# Fitting a nanobody to a plasmid stabilization protein

A lone phenylalanine is the only aromatic residue at this site on our target, a plasmid stabilization protein. It sits on a strand, beside helices that mix aliphatic and charged side chains. The binder is a nanobody, whose variable loops are called CDR1, CDR2 and CDR3. Every structure and binding outcome here is a computer prediction, not a measurement.

Target sequence: MTHRVVFSEAAEKDLLDLLIYLVPQAGERIARAYVDRLIDYCSDFDTFPERGTRHDDVRPGLRTVGYRRRATIAFTIKDKTVTIVRIFHGGRDVILSDEDDAF

Starting nanobody: QLQLVESGGGLVQPGGSLRLSCEASGSIFSDYAMAWYRQAPGKQRELVAWISPHSLTYYADSVKGRFTISRDNAKNTVYLQMNSLRPEDTAIYYCAADRPPRFDRRDHWGKGTPVTVSS

Predicted complex (target, then binder):
Amino acid sequence: MTHRVVFSEAAEKDLLDLLIYLVPQAGERIARAYVDRLIDYCSDFDTFPERGTRHDDVRPGLRTVGYRRRATIAFTIKDKTVTIVRIFHGGRDVILSDEDDAF
Amino acid sequence: QLQLVESGGGLVQPGGSLRLSCEASGSIFSDYAMAWYRQAPGKQRELVAWISPHSLTYYADSVKGRFTISRDNAKNTVYLQMNSLRPEDTAIYYCAADRPPRFDRRDHWGKGTPVTVSS
């Protein structure tokens, strides 16, 4: 039994922002590889997705998990779908808005 | 795999406008995020604008308020409307397609469409 993993448009934009942030530091090839590995990591939530820290007080079903001390992945699990809602980088607090549910 | 053809570039005076087009053929265009990049002589290629499959947009700070990216899924086309053009906008403009959540990973770019902004 596996879940379907989808990325919200806000998370896609967060990934673009991360790529732009990393290119000056590591070069385009390395930055793209890092972002690709982050995407692969999120895609592996299709099995055993109940990981990380729960934030049901912010949003029912919301969870966060850290990735390599540089990014925080915010996601929800509902009806056998894992939705990657946001990807925060640089140690920023998790801040969600109603637009983050548009996907 | 999408095949992309850019057009609409040319010579324009400062303050002028141009509309770039990028026509796609192949796979389901509506599933792709689309982007415009530019590369000026002696400079690195930079992202100018990006549009998600459902029209969420991103703009580089240098073009915000002057450039507008849009898409017409019925025509398999993405556009870049460039207003209030400046000499620093002179570059070859390249179209790119990304299958979300990934970004374009190809090592080569098309020929692009050149834009020259000068008196």

Numbering runs sequentially along each chain rather than following an antibody scheme. All mutations are in the binder, and each mutant is compared with the baseline, the best design so far.

## 1. P101V

With P101V, the predicted affinity for the target rises. The CDR3 proline rests against target F7 and I39, whereas valine keeps only F7. The pose also shifts: binder D31 gains a salt bridge to target R4, and binder S52 moves its hydrogen bond from target E9 to E12. The benefit may therefore lie in the repositioning. This mutant becomes the baseline.

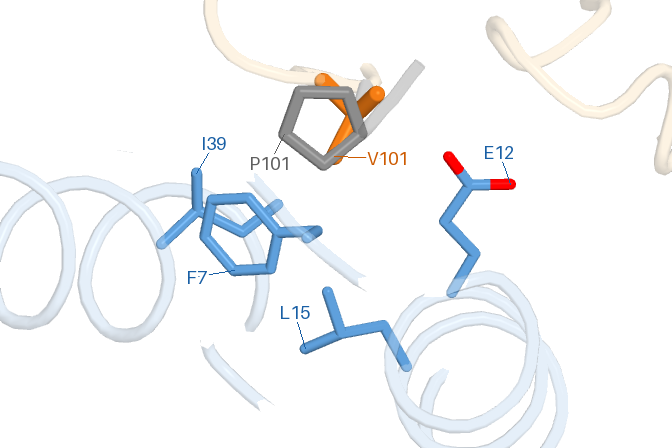
P101V, with the old side chain gray, the new one orange, and target F7, E12, L15 and I39 blue. Only one of the repeated predictions is pictured each time, with dashes for its possible hydrogen bonds; the text counts only contacts that most of the models share.

## 2. F103L

For F103L, computed binding is lower. The CDR3 phenylalanine lies across target L16, L19, R32, V35 and I39, a largely hydrophobic patch on the helices. Leucine preserves the backbone hydrogen bond to target D36 but loses L16 and I39, so it seems too small to span the patch.

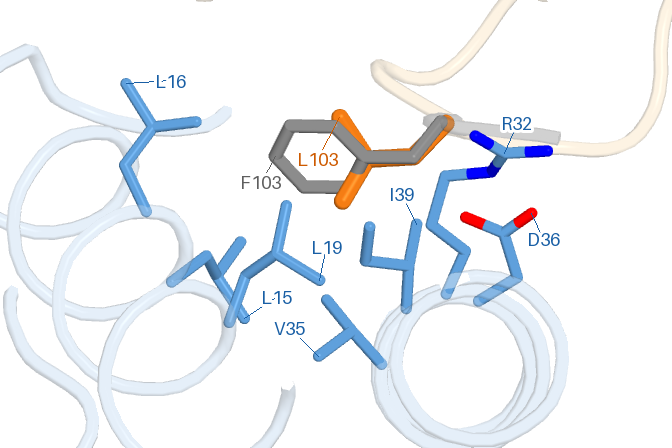
F103L among target L16, L19, V35 and I39.

## 3. R99L, F103L and D104S

Together, R99L, F103L and D104S render the nanobody less potent in predicted binding. Position 99 has no persistent contact before or after, and leucine 103 merely grazes target D36. Serine 104 hydrogen-bonds to D36 but lacks the aspartate's salt bridge to target R32. Since F103L is unfavorable alone, the other CDR3 mutations cannot be judged here.

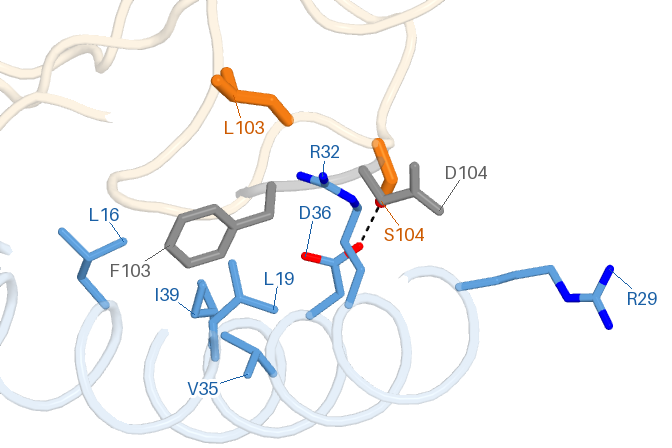
F103L and D104S near target L19, R32, V35 and D36.

## 4. F103Q

Relative to the baseline, F103Q makes the modelled interaction much weaker. No reliable pose emerges, so we can reason only from the old contacts. A polar amide is probably a poor substitute for a ring lying against the target's leucines and valine.

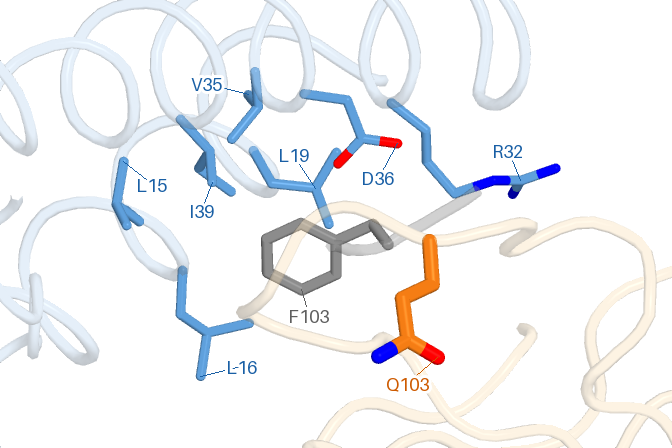
F103Q overlaid on the baseline pose, with target L16, L19, V35 and I39.

## 5. P53K

P53K leaves the nanobody a far weaker predicted binder, with no dependable placement. This CDR2 proline only brushes target E12, which does not explain the loss. Proline restricts the backbone, so its role may be to shape the loop.

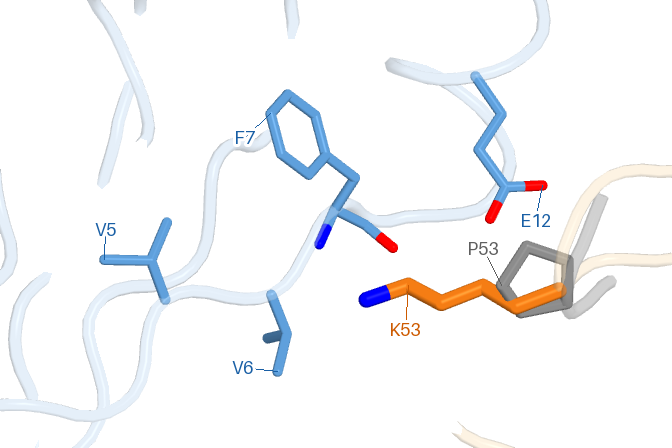
P53K overlaid on the baseline pose, near target V5, V6, F7 and E12.

## 6. H54Y, L56K and Y58M

With H54Y, L56K and Y58M, computed affinity falls sharply and the pose becomes uncertain. In the baseline's CDR2, H54 meets target S8, E9 and E12, hydrogen-bonding to the last. Binder L56 leans on target E12 and K13, and binder Y58 covers target L16 and L19. A lysine beside K13 could be repelled, but no single mutation can be blamed.

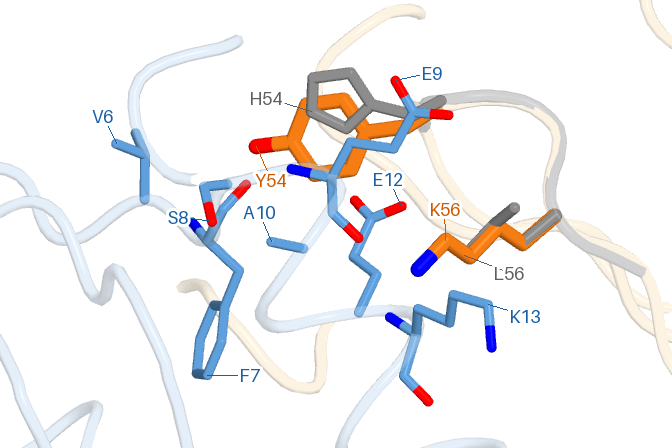
H54Y and L56K on the baseline pose, beside target S8, E9, E12 and K13.

## 7. F103R

For F103R, predicted binding is far lower, and no trustworthy complex forms. Arginine is large, but in the old pose it would bring a positive charge onto hydrophobic residues and close to target R32. Size alone appears insufficient here.

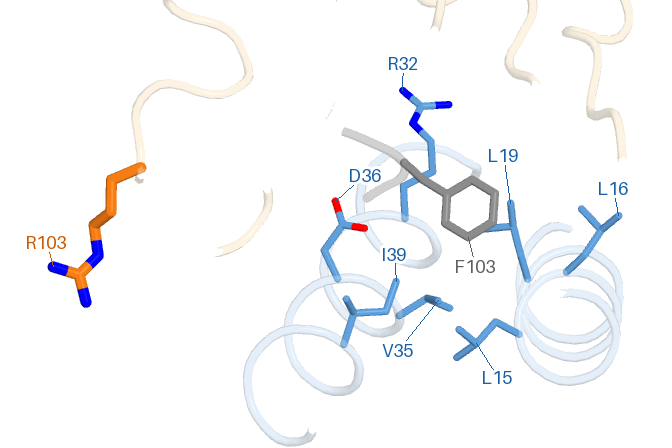
F103R on the baseline pose, among target L16, L19, R32 and V35.

## 8. P100L

P100L is predicted to render the nanobody far more potent at binding the target. The CDR3 proline touches target F7, while leucine reaches S43 on a helix; binder F103 meanwhile loses contact with target I39. These exchanges hardly explain so large a gain, though longer reach or a freer backbone may help. P100L joins P101V in the baseline.

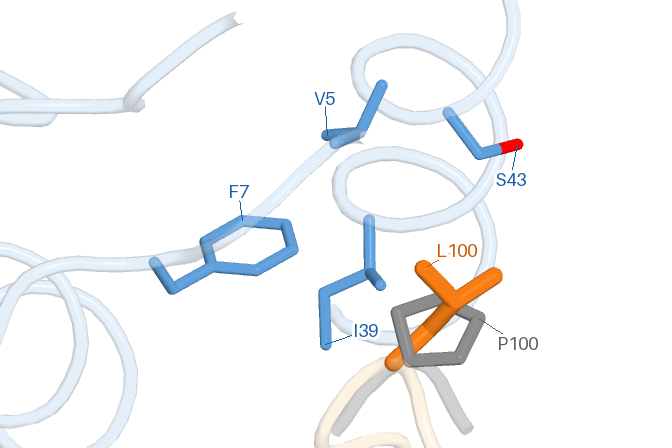
P100L with target V5, F7, I39 and S43.

## 9. P53I

Relative to the new baseline, P53I makes the computed interaction much weaker. Isoleucine skims target E12 just as proline does, but over in CDR3, R102 stops nestling against target D36 and binder D104 loses its salt bridge to target R32. With both lysine and isoleucine disfavored, a structural role for the proline looks more likely.

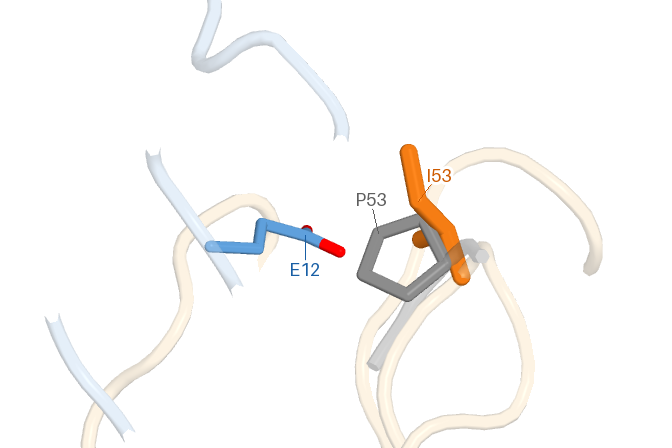
P53I beside target E12.

## 10. F103R

F103R, now combined with L100, again leaves a much weaker binder in the prediction, without a credible pose. The ring it replaces still contacts target L16, L19, R32 and V35, a patch that apparently remains unsuited to a charge.

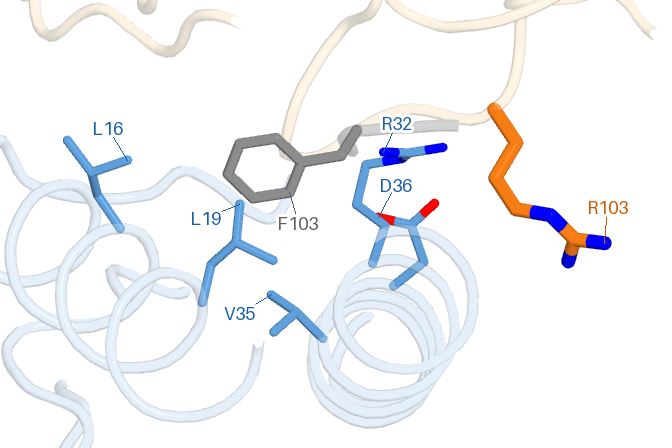
F103R superimposed on the baseline pose, with target L16, L19, R32, V35 and D36.

## 11. R99G

With R99G, expected affinity drops steeply, and the binder cannot be placed reliably. In this baseline, R99 hydrogen-bonds to the backbone of target V5, despite lying near the like-charged target R4. Glycine removes the side chain and may also make CDR3 too flexible.

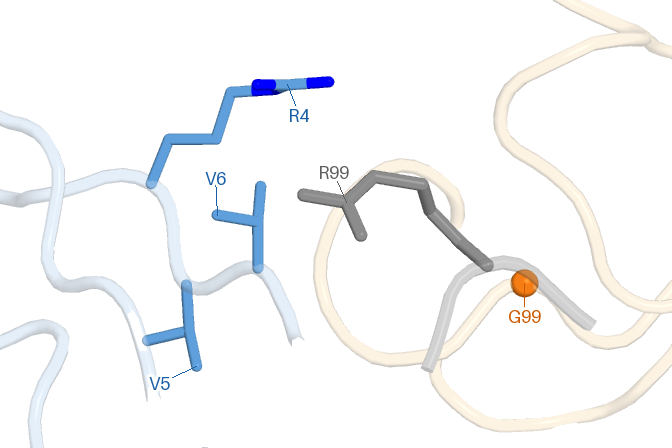
R99G on the baseline pose, alongside target R4, V5 and V6.

## 12. S52L, R102F and D104N

For S52L, R102F and D104N together, modelled binding is much lower, with no settled pose. Binder S52 normally hydrogen-bonds to target E12, while binder R102 and D104 form salt bridges with target D40 and R32, respectively. The mutant discards the hydroxyl and both charges at once, so their separate costs are unknown.

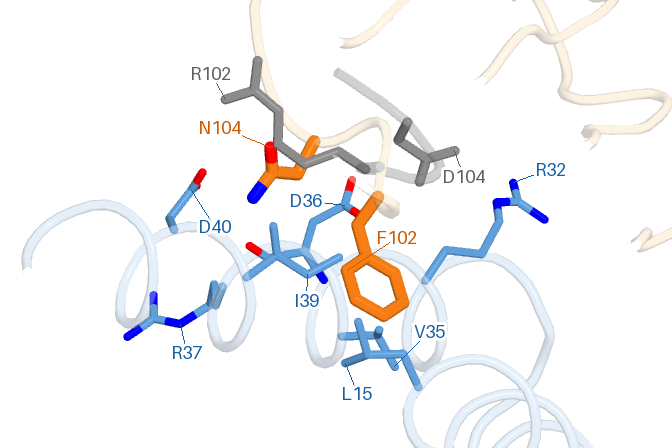
R102F and D104N on the baseline pose, near target R32, D36, I39 and D40.

## 13. S52N

S52N renders the nanobody far less potent in computed binding and leaves its placement unresolved. The CDR2 serine sits snugly against target E12 and hydrogen-bonds to it. Asparagine can also donate hydrogen bonds, so the loss suggests that size and geometry matter here.

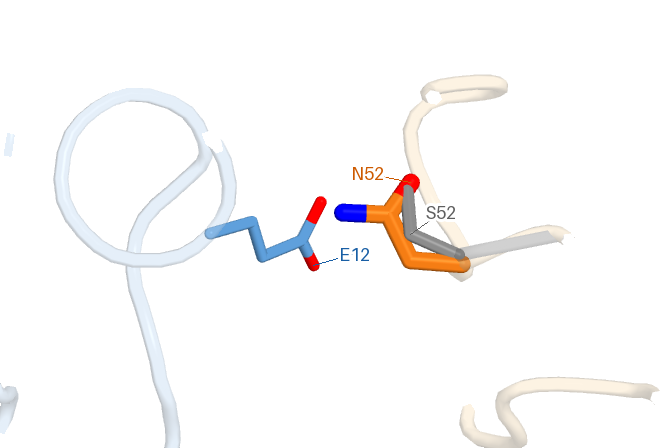
S52N overlaid on the baseline pose, next to target E12.

## 14. D31A, S52G and D104N

Relative to the baseline, D31A, S52G and D104N make the predicted interaction far weaker. The old side chains engage target R4, E12 and R32, respectively. The mutant adopts a different pose, with alanine only glancing off target K13 and L16, glycine brushing target D17 and I20, and asparagine making no lasting contact. Collectively, the lost polar links may orient the binder.

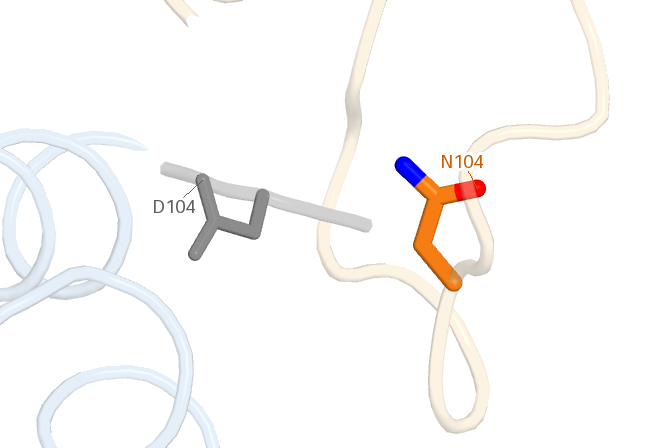
D104N with the old binder laid onto the mutant's pose, and no target residue close enough to draw.

## 15. V101P, D104S and R106P

V101P, D104S and R106P leave the nanobody a stronger predicted binder. The restored proline 101 touches target I39 as well as F7. Serine 104 gives up the salt bridge to target R32, but replaces a like charge near target D36 with a hydrogen bond, plausibly a good trade. Binder F103 gains a backbone hydrogen bond to target R32, while position 106 has no stable contact either way. No mutation can take sole credit, and all three enter the baseline.

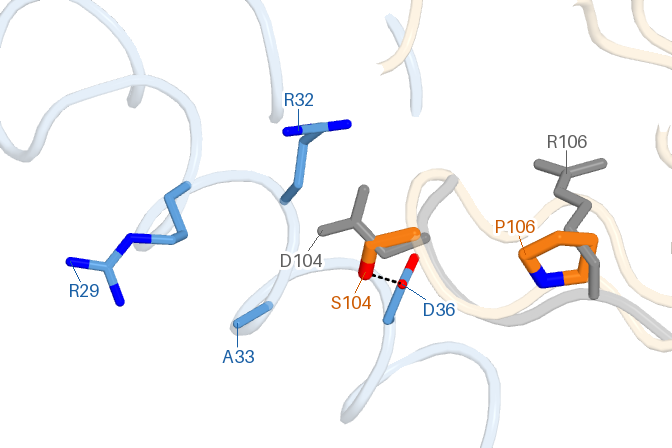
D104S and R106P with target R29, R32, A33 and D36.

## 16. D31E

With D31E, predicted affinity stays about where it was. Either acid at this CDR1 position forms a salt bridge with target R4, whose flexible side chain probably accommodates the extra length. The baseline keeps D31.

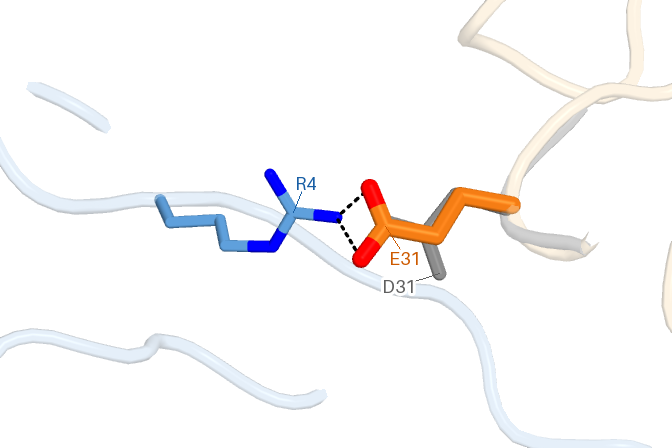
D31E beside target R4.

## 17. S52I

For S52I, computed binding is far lower, and no convincing pose is found. Isoleucine's branched side chain cannot hydrogen-bond to target E12 and, like leucine and asparagine, may crowd a space that fits serine.

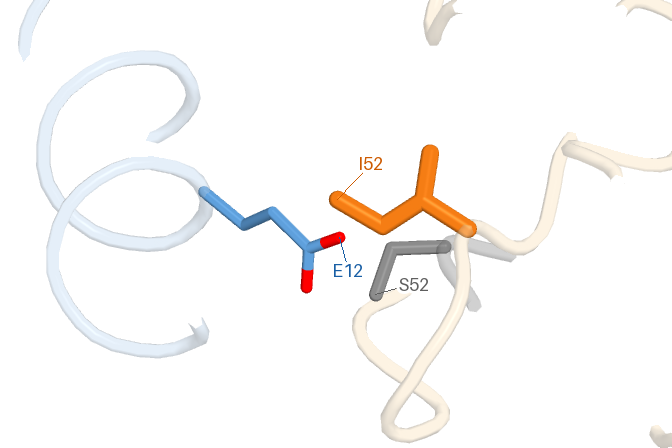
S52I on the baseline pose, next to target E12.

## What this target wants from a binder

The best design is mutant 15, predicted to bind far better than the starting nanobody. It carries P100L, D104S and R106P, with position 101 back to proline.

Final nanobody: QLQLVESGGGLVQPGGSLRLSCEASGSIFSDYAMAWYRQAPGKQRELVAWISPHSLTYYADSVKGRFTISRDNAKNTVYLQMNSLRPEDTAIYYCAADRLPRFSRPDHWGKGTPVTVSS

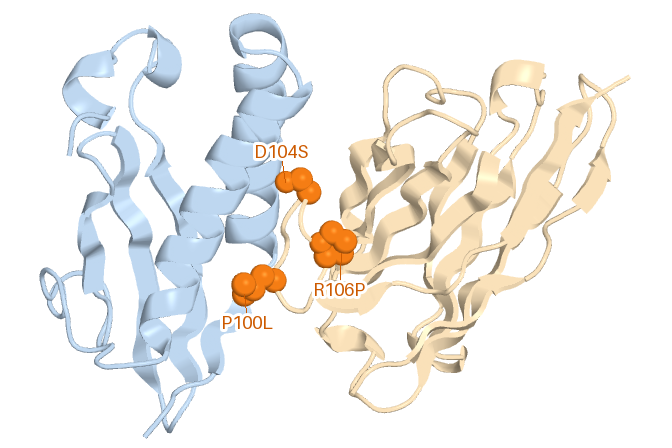
The final complex, with the target pale blue, the binder pale orange, and side chains that differ from the start as orange spheres.

The predictions favor a hydrophobic center built around the aromatic ring of binder F103, with binder Y58 helping to cover target L16 and L19. They also favor leucine at 100, which finally rests on target I39 and S43 and is the only single mutation giving a large gain. Proline and valine at 101 both reach target F7, and the preference may depend on their neighbors.

Around that center, the modelled interface pairs polar groups: a small serine at 52 and histidine at 54 for target E12, either acid at 31 for target R4, and arginines at 102 and 105 for target D40. Serine at 104 appears to suit target D36. Positions 54, 58, 102, 104 and 106 are never changed alone, and 105 is never changed, so their preferences are less certain.

The predictions argue against smaller, polar or charged replacements for binder F103, bulkier residues at 52, and glycine at 99. They also favor keeping binder P53, which seems to matter despite its minimal contact with the target.